# Substitutions in an antibody Fv modelled against a DUF4242 domain-containing protein

The binder, an antibody Fv, covers a largely helical surface of a DUF4242 domain-containing protein, where helices and a few strand and loop residues present a mix of hydrophobic and polar side chains. All structures and outcomes here are computed, and none has been checked by experiment.

Target sequence: MPHVLAKLKNVPLETIKAILEKDKAFHASQGMYLEYLWQNADDENEVQFLFKIDNLDKTKALIHKLHTDALVQDLNANLPEMTYLK

Starting design: VH: EVQLVESGGGLVKPGGSLKLSCAASGFTLRGFWNSWVRQSPEKRLEWVAEVLPDRDYKYYPDTLTGRFTISRDNAKNTLYLEMTSLRSEDTAMYYCASIIQGVEYWGQGTLVTVSA VL: DIVMTQSPSSLAVSVGEKVTMSCRSSQSLFNVFSLINSLAWFQQKPGQSPKMLIYWGSNRASGVPDRFTGSGSGTDFTLTISSVQAEDLAVYYCKQNLASYTFGGGTKLEIK

Predicted structure:
């Protein structure tokens, strides 16, 4: 079962938790299901979150589109680093 | 400046096939999102196909699965929509569209009429 | 699919009046991966193809007059025309650009 791990720095846990709760329906519609959300034990402003995903290629394409949209708007957008797992 | 020009529309019988073309100028299609969107006689707009930059990933609505194929010829800077097993509900104005740094550009459209 | 609902379906106003129209999505169009509201507004004048007015919820496309303002976030978006001109006669569509692009049903603006 493929997964994707997102690592996001320079954000409080509670901010990301709130966003992920609002994003849940969208993620599910795209075959992405949040399984875990962690805060780095040595850095309160780094979080990691793991999705189970239905389709690796579809998720890669979606994330590429969304990240590109953000970077066109703001070259310094604070976007998660993605690690795809199979 | 950015231009998209569709061609290849026409009258076709149910079950027939048609291939639409979209010639782009003022930018290179490969670097951007390219799509086809149709507008029914009732003026409803519906996205029908997309190809992503670089990777040639292609996406379609579930309702059109297996009948429509988007492709891009980078040497000719031209986007295509190949339509097969056409039905009367496919009658629409077909537009080519590209998203360039958040801004979406549309062509003038080419009319496809499917009738007996 | 993300359902886009526009209201009203039509309205008629006089030149110089202020117009607002709404677009509501079945899901938030802002998310952690895009950091923008993936909502666009299009204008389609009679006999013409749609033209983008607003992208990312509130950014005016090049050449769009200042009287057009997009606002809102998440699921609720508004297009405002501060002082309607005769050339604003059109159907206005919203579109989500988040995934599997969908359009609202349109708002027809008529000039009295």
């Amino acid at each position: 079962m493929p997964h994707v791990l997102a690592k996001l720095k320079n954000v409080p846990l509670e901010t990301i938790k709130a966003i992920l709760e609002k994003d849940k329906a969208f993620h599910a519609s795209q075959g992405m299901y949040l399984e875990y959300l962690w805060q780095n034990a040595d850095d309160e402003n780094e979080v990691q979150f793991l999705f189970k995903i239905d389709n690796l290629d579809k998720t890669k394409a979606l994330i590429h589109k969304l990240h590109t949209d953000a970077l066109v708007q703001d070259l310094n957008a604070n976007l998660p680093e993605m690690t795809y797992l199979k | 400046e950015v231009q998209l020009v569709e061609s290849g529309g026409g009258l076709v019988k149910p079950g027939g096939s048609l291939k639409l073309s979209c010639a782009a100028s003022g930018f290179t299609l490969r670097g951007f999102w390219n799509s086809w969107v149709r507008q029914s006689p009732e003026k409803r707009l519906e996205w029908v196909a997309e190809v992503l930059p670089d990777r040639d990933y292609k996406y379609y609505p579930d309702t059109l699965t297996g009948r429509f194929t988007i492709s891009r010829d980078n040497a000719k800077n031209t986007l295509y929509l190949e339509m097969t097993s056409l039905r009367s509900e496919d009658t629409a104005m077909y537009y080519c569209a590209s998203i360039i740094q958040g801004v979406e550009y549309w062509g003038q459209g080419t009319l496809v009429t499917v009738s007996a | 699919d993300i359902v886009m609902t526009q209201s009203p379906s039509s309205l008629a106003v006089s030149v110089g009046e202020k117009v607002t129209m709404s677009c509501r999505s079945s899901q938030s169009l802002f998310n952690v991966f895009s950091l923008i509201n993936s909502l666009a507004w299009f204008q389609q004048k009679p006999g013409q193809s749609p033209k983008m007015l607003i992208y990312w919820g509130s950014n005016r496309a090049s050449g769009v007059p200042d009287r057009f303002t997009g606002s809102g976030s998440g699921t609720d978006f508004t297009l405002t025309i501060s002082s309607v001109q005769a050339e604003d006669l059109a159907v206005y569509y919203c579109k989500q650009n988040l995934a599997s692009y969908t359009f609202g049903g349109g708002t027809k603006l008529e000039i009295k």

Binder residues are marked HC (heavy chain) or LC (light chain), and unmarked residues belong to the target. Numbering is sequential along each chain and follows no antibody scheme. Each mutant is made from, and compared with, the best design so far, called the incumbent.

1. LC S34F + LC L35I alters neighbors in CDR-L1 that rest against L66 and L79, respectively. The mutant scores below the starting design, which remains the incumbent. The model cannot place it reliably on the target. A phenyl ring may crowd the space that serine occupied, but either substitution could be responsible.

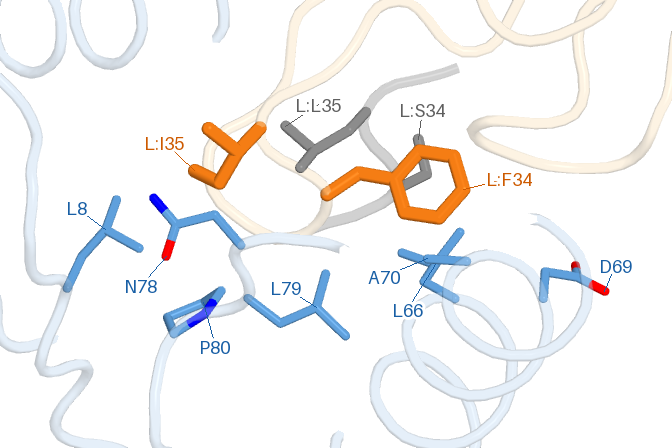
LC S34F + LC L35I near target L66 and L79, with old side chains in gray, new ones in orange and target residues in blue. These views use one predicted model apiece and draw its polar contacts as dashes; some don't hold up in repeat predictions, and the text doesn't count them.

2. HC L52E + LC N59S replaces a CDR-H2 leucine lying against A61 and a CDR-L2 asparagine that grazes Q73. Predicted binding is stronger, and both are kept. The glutamate still meets A61, while the serine has no lasting contact. Elsewhere, LC V32 reaches F49 and the LC F33 backbone hydrogen-bonds to H67, though some contacts are lost. The gain may come from this reseating of CDR-L1.

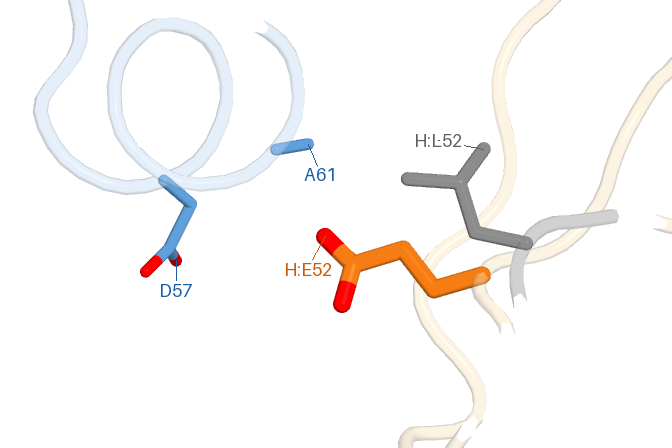
HC L52E with target D57 and A61.

3. LC N31M + LC L98S changes a CDR-L1 asparagine that brushes I19, D23 and L66, and a CDR-L3 leucine packed against F26 and L66. The calculation disfavors the pair, and it is dropped. Methionine picks up F26, but serine only skims L66, and the LC V32 backbone loses its hydrogen bond to D23. Thinner hydrophobic cover over L66 may contribute.

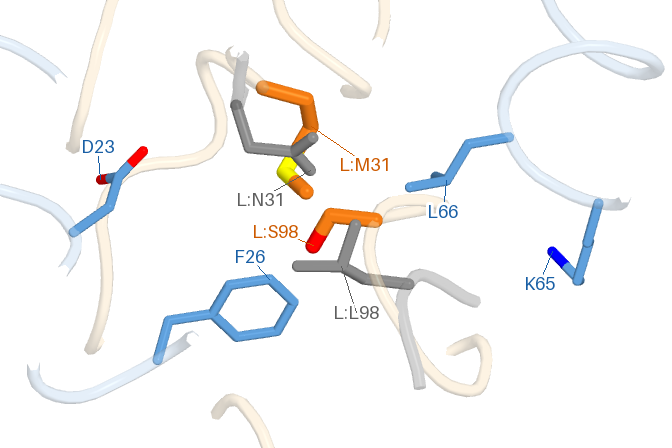
LC N31M + LC L98S with target D23, F26, K65 and L66.

4. In LC V32G + LC L98F, the valine sits among I16, I19 and F49, with its backbone bonded to D23, and the leucine touches F26 and L66. By the model, this mutant is far less likely to bind, so the incumbent stands. No dependable pose emerges. Glycine would vacate a hydrophobic patch and loosen the loop, although the bulkier phenylalanine may also matter.

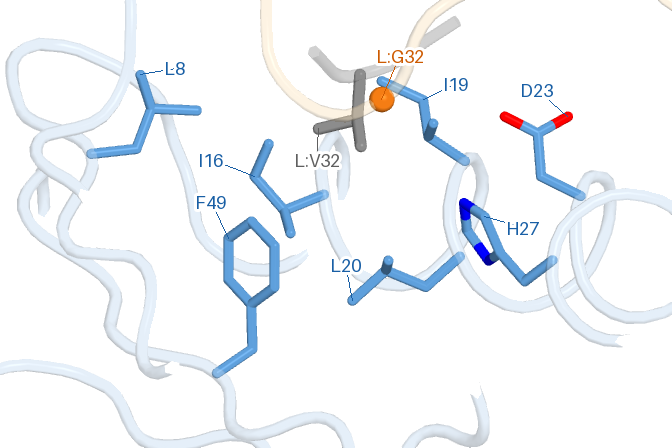
LC V32G with target I16, I19, D23 and F49.

5. LC S34T + LC I36Y replaces a CDR-L1 serine against L66 and an isoleucine against D69 and A70. The pair is expected to help and is carried forward. Threonine touches both L66 and L79, tyrosine packs against A70 and hydrogen-bonds to its backbone, and HC G102 gains a backbone hydrogen bond with V72. One added methyl group and a well-placed hydroxyl plausibly improve the fit, though their shares cannot be separated.

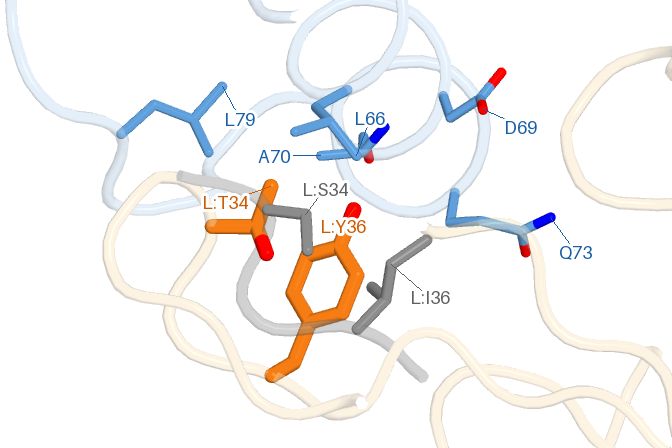
LC S34T + LC I36Y with target L66, D69, A70 and L79.

6. HC E50D + LC Y55S shortens a CDR-H2 glutamate that forms a salt bridge with K65 and a framework tyrosine that leans on Q73. Predicted binding is about the same, and the incumbent stays. Aspartate preserves the salt bridge. Serine scarcely reaches Q73, but LC W56 now hydrogen-bonds to that residue, perhaps compensating.

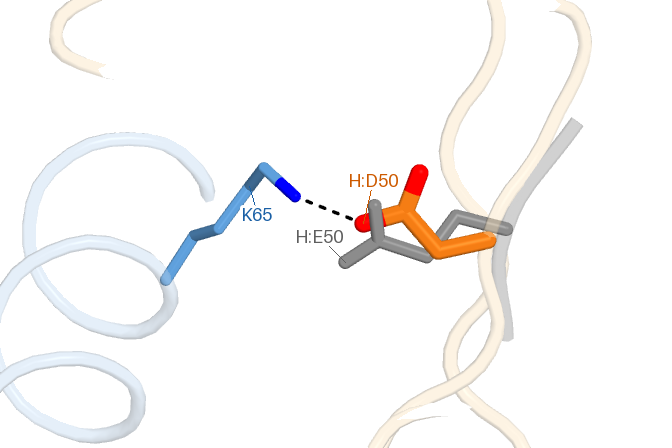
HC E50D with target K65.

7. LC F30P + LC V32L + LC L35Y changes three CDR-L1 residues. The phenylalanine touches I19, the valine touches I16, I19, L20 and F49, and the leucine touches L8. The mutant scores far below the incumbent and is discarded. Its placement is uncertain. Proline restricts the backbone while the other two add bulk, so any of the three might disturb the loop.

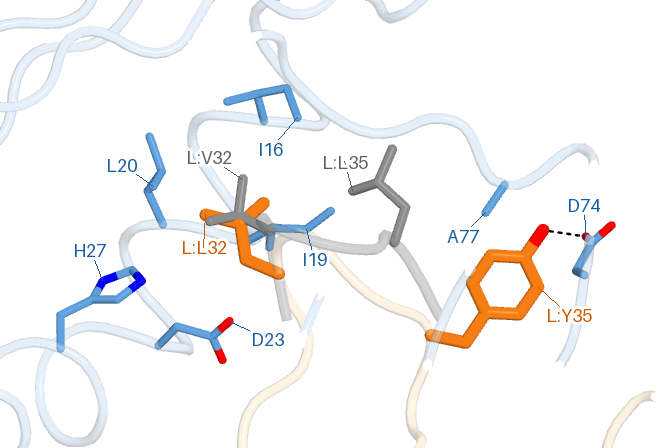
LC V32L + LC L35Y with target I16, I19, L20, D74 and A77.

8. LC V32H + LC L98W puts rings in place of the valine among I16, I19, L20 and F49 and the leucine against F26 and L66. The calculation strongly disfavors it, leaving the incumbent unchanged. The model settles on no reliable complex. Polar histidine probably suits the hydrophobic patch poorly, but as in mutant 4, the accompanying aromatic at LC 98 could share the blame.

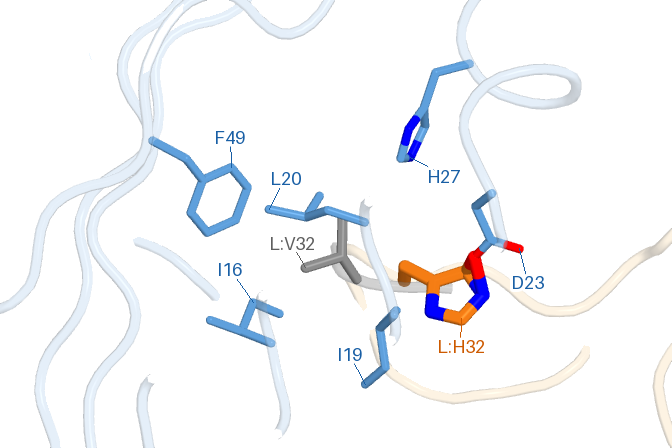
LC V32H with target I16, I19, L20 and F49.

9. HC W33L + HC Q101R exchanges a CDR-H1 tryptophan lying on K65 and T68 and a CDR-H3 glutamine that just reaches V72. This mutant scores above the incumbent and replaces it. Leucine packs against V72, which arginine only grazes. HC E52 and HC Y57 now meet H64, and HC Y59 meets K65, although HC G102 loses its bond with V72. Removing the large indole may let CDR-H2 settle against the helix.

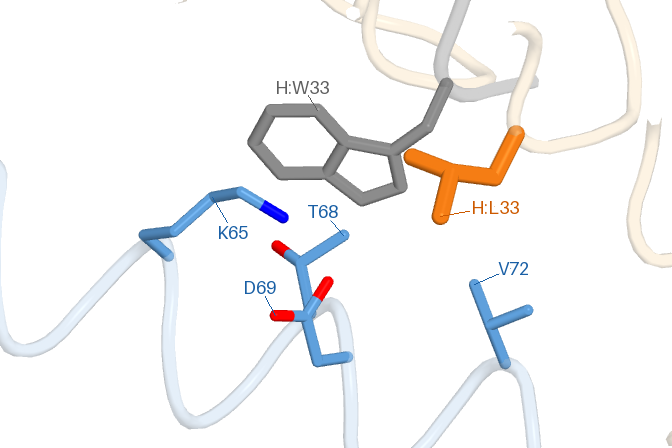
HC W33L with target K65, T68, D69 and V72.

10. LC L35I + LC Y55S changes the leucine against L8 and the tyrosine against Q73. Predicted binding is much weaker, and neither is kept. Isoleucine still touches L8, but serine leaves Q73 and LC Y36 loses its packing on A70. Since LC Y55S was tolerated in mutant 6 and LC L35I also appeared in mutant 1, suspicion falls on isoleucine, whose branching near the backbone may shift the loop. The backgrounds differ, so this is tentative.

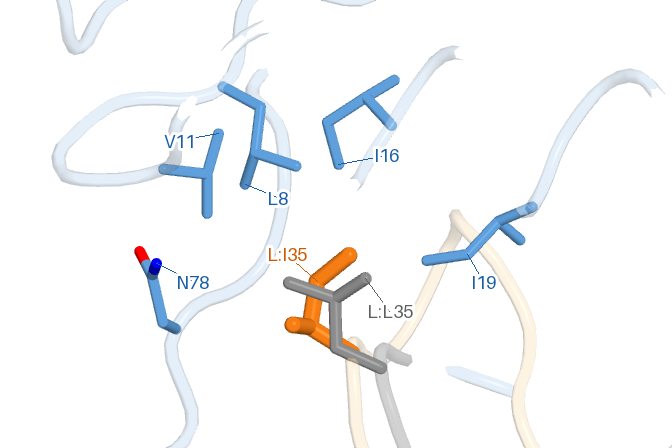
LC L35I with target L8, V11, I16, I19 and N78.

11. HC Y57T + LC V32I replaces a CDR-H2 tyrosine on H64 and the valine among I16, I19, L20 and F49. The calculation favors the mutant, which becomes the incumbent. Threonine makes no persistent contact, while isoleucine retains I16, I19 and F49 and trades L20 for H27. It keeps valine's beta branch and adds one carbon, which may fill the patch better, though the HC substitution could also contribute.

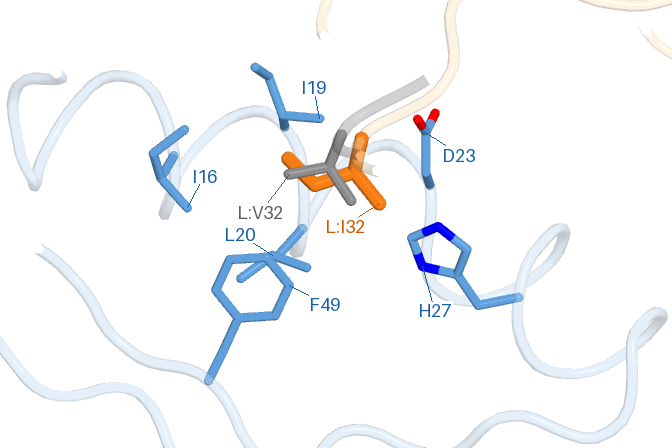
LC V32I with target I16, I19, L20, H27 and F49.

12. HC T57I + HC K58T + LC Y101T alters two CDR-H2 residues with no stable target contact and a CDR-L3 tyrosine hydrogen-bonded to K65 and D69. The model rates this mutant more likely to bind, and all three are retained. Isoleucine brushes H64, neither new threonine holds a contact, and HC E52 gains T68. These contacts do not explain the gain, but the tyrosine's hydrogen bonds appear dispensable here.

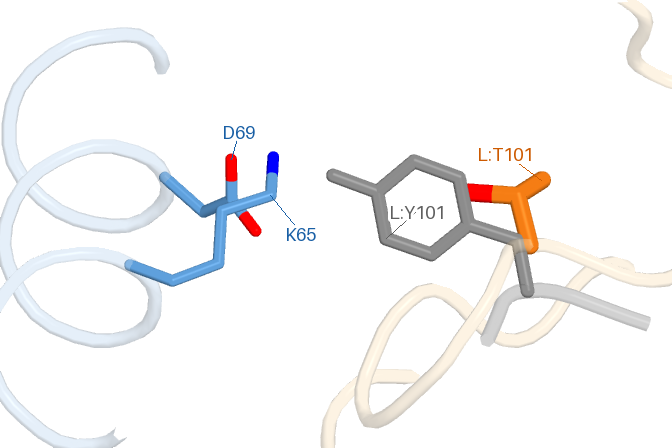
LC Y101T with target K65 and D69.

13. HC F32Y + LC T101P changes residues in CDR-H1 and CDR-L3 that have no regular contact with the target. The mutant scores level with the incumbent and is not adopted. Neither new side chain engages the target, which probably accounts for the indifference.

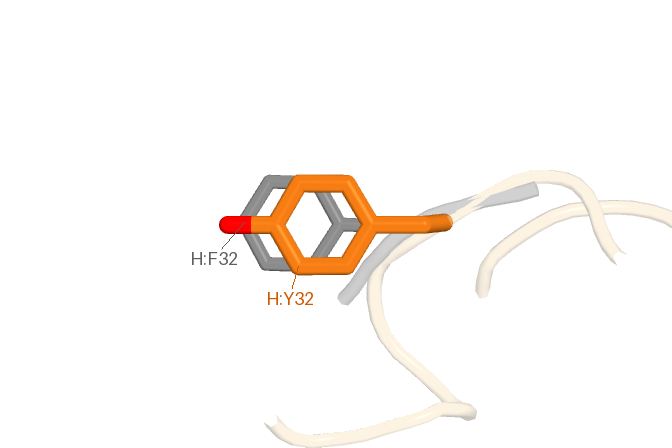
HC F32Y, with no target residue close enough to be drawn.

14. LC F33L + LC Y55Q replaces the tyrosine on Q73 and a CDR-L1 phenylalanine nested among M32, F51, I63 and M82, its backbone bonded to H67. The pair is expected to hurt greatly and is set aside. Leucine touches I63, P80 and M82 but misses M32 and F51, and glutamine only skims Q73. An incompletely filled pocket is a likely cause, though the second substitution is not excluded.

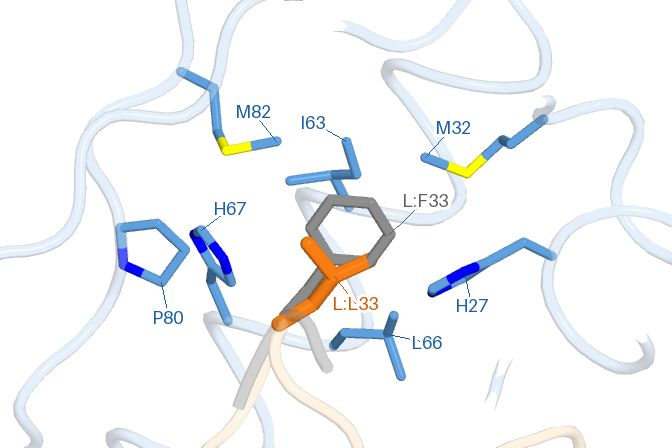
LC F33L with target M32, I63, H67, P80 and M82.

15. LC I32L + LC F33A changes the isoleucine against I16, I19, H27 and F49 together with the same pocket phenylalanine. Predicted binding is far weaker, and the incumbent holds. Leucine loses I16 but adds L20 and F51, while alanine keeps only the backbone bond to H67. The rearranged neighbor apparently cannot make up for the missing ring.

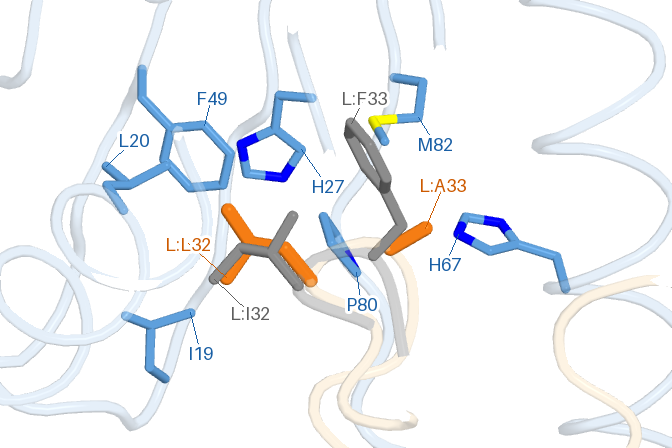
LC I32L + LC F33A with target I19, L20, H27, F49, H67 and M82.

16. HC P53S + LC F33V replaces a CDR-H2 proline resting on V72 and, again, the phenylalanine among M32, F51, I63 and M82. The mutant scores below the incumbent and is not kept. Serine lightly touches T68 and V72, and valine retains only M82 and the backbone bond to H67. The loss is milder than in mutant 14 despite the smaller side chain, so the partner substitutions or side-chain shape probably matter as well as volume.

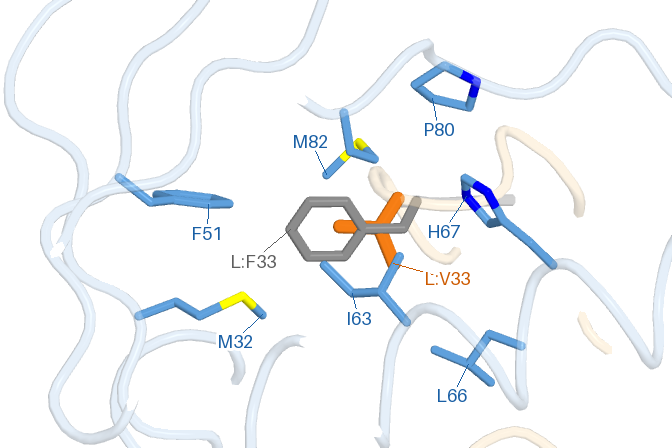
LC F33V with target M32, F51, I63, H67 and M82.

The best design overall is mutant 12, which scores far above the starting design and has a confidently modelled interface. It carries HC W33L + HC L52E + HC Y57I + HC K58T + HC Q101R and LC V32I + LC S34T + LC I36Y + LC N59S + LC Y101T.

Final design: VH: EVQLVESGGGLVKPGGSLKLSCAASGFTLRGFLNSWVRQSPEKRLEWVAEVEPDRDITYYPDTLTGRFTISRDNAKNTLYLEMTSLRSEDTAMYYCASIIRGVEYWGQGTLVTVSA VL: DIVMTQSPSSLAVSVGEKVTMSCRSSQSLFNIFTLYNSLAWFQQKPGQSPKMLIYWGSSRASGVPDRFTGSGSGTDFTLTISSVQAEDLAVYYCKQNLASTTFGGGTKLEIK

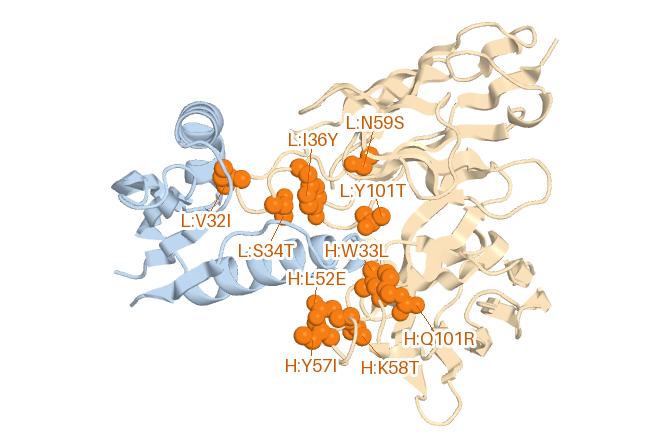
The whole final complex, with the target in pale blue, the binder in pale orange and side chains that differ from the start as orange spheres.

The predictions favor a binder that fits CDR-L1 closely into the target's hydrophobic surface. They favor phenylalanine at LC 33 for the pocket of M32, F51, I63 and M82, and a beta-branched hydrophobe at LC 32, isoleucine in the best design, against I16, I19 and F49. Alongside these, the preferred combination has a small threonine at LC 34 for L66 and L79, leucine at LC 35 for L8 and I16, and tyrosine at LC 36 to reach the A70 backbone. On the heavy chain, the favored design covers V72 with leucine at HC 33 and proline at HC 53, pairs K65 with an acid at HC 50, and hydrogen-bonds to H64 through glutamate at HC 52 and arginine at HC 55.

The calculations argue against shrinking LC 33, putting glycine, histidine or leucine at LC 32, adding a large ring at LC 34, or replacing the leucines at LC 35 and LC 98. Because every substitution was made in combination, these preferences for individual positions remain inferences.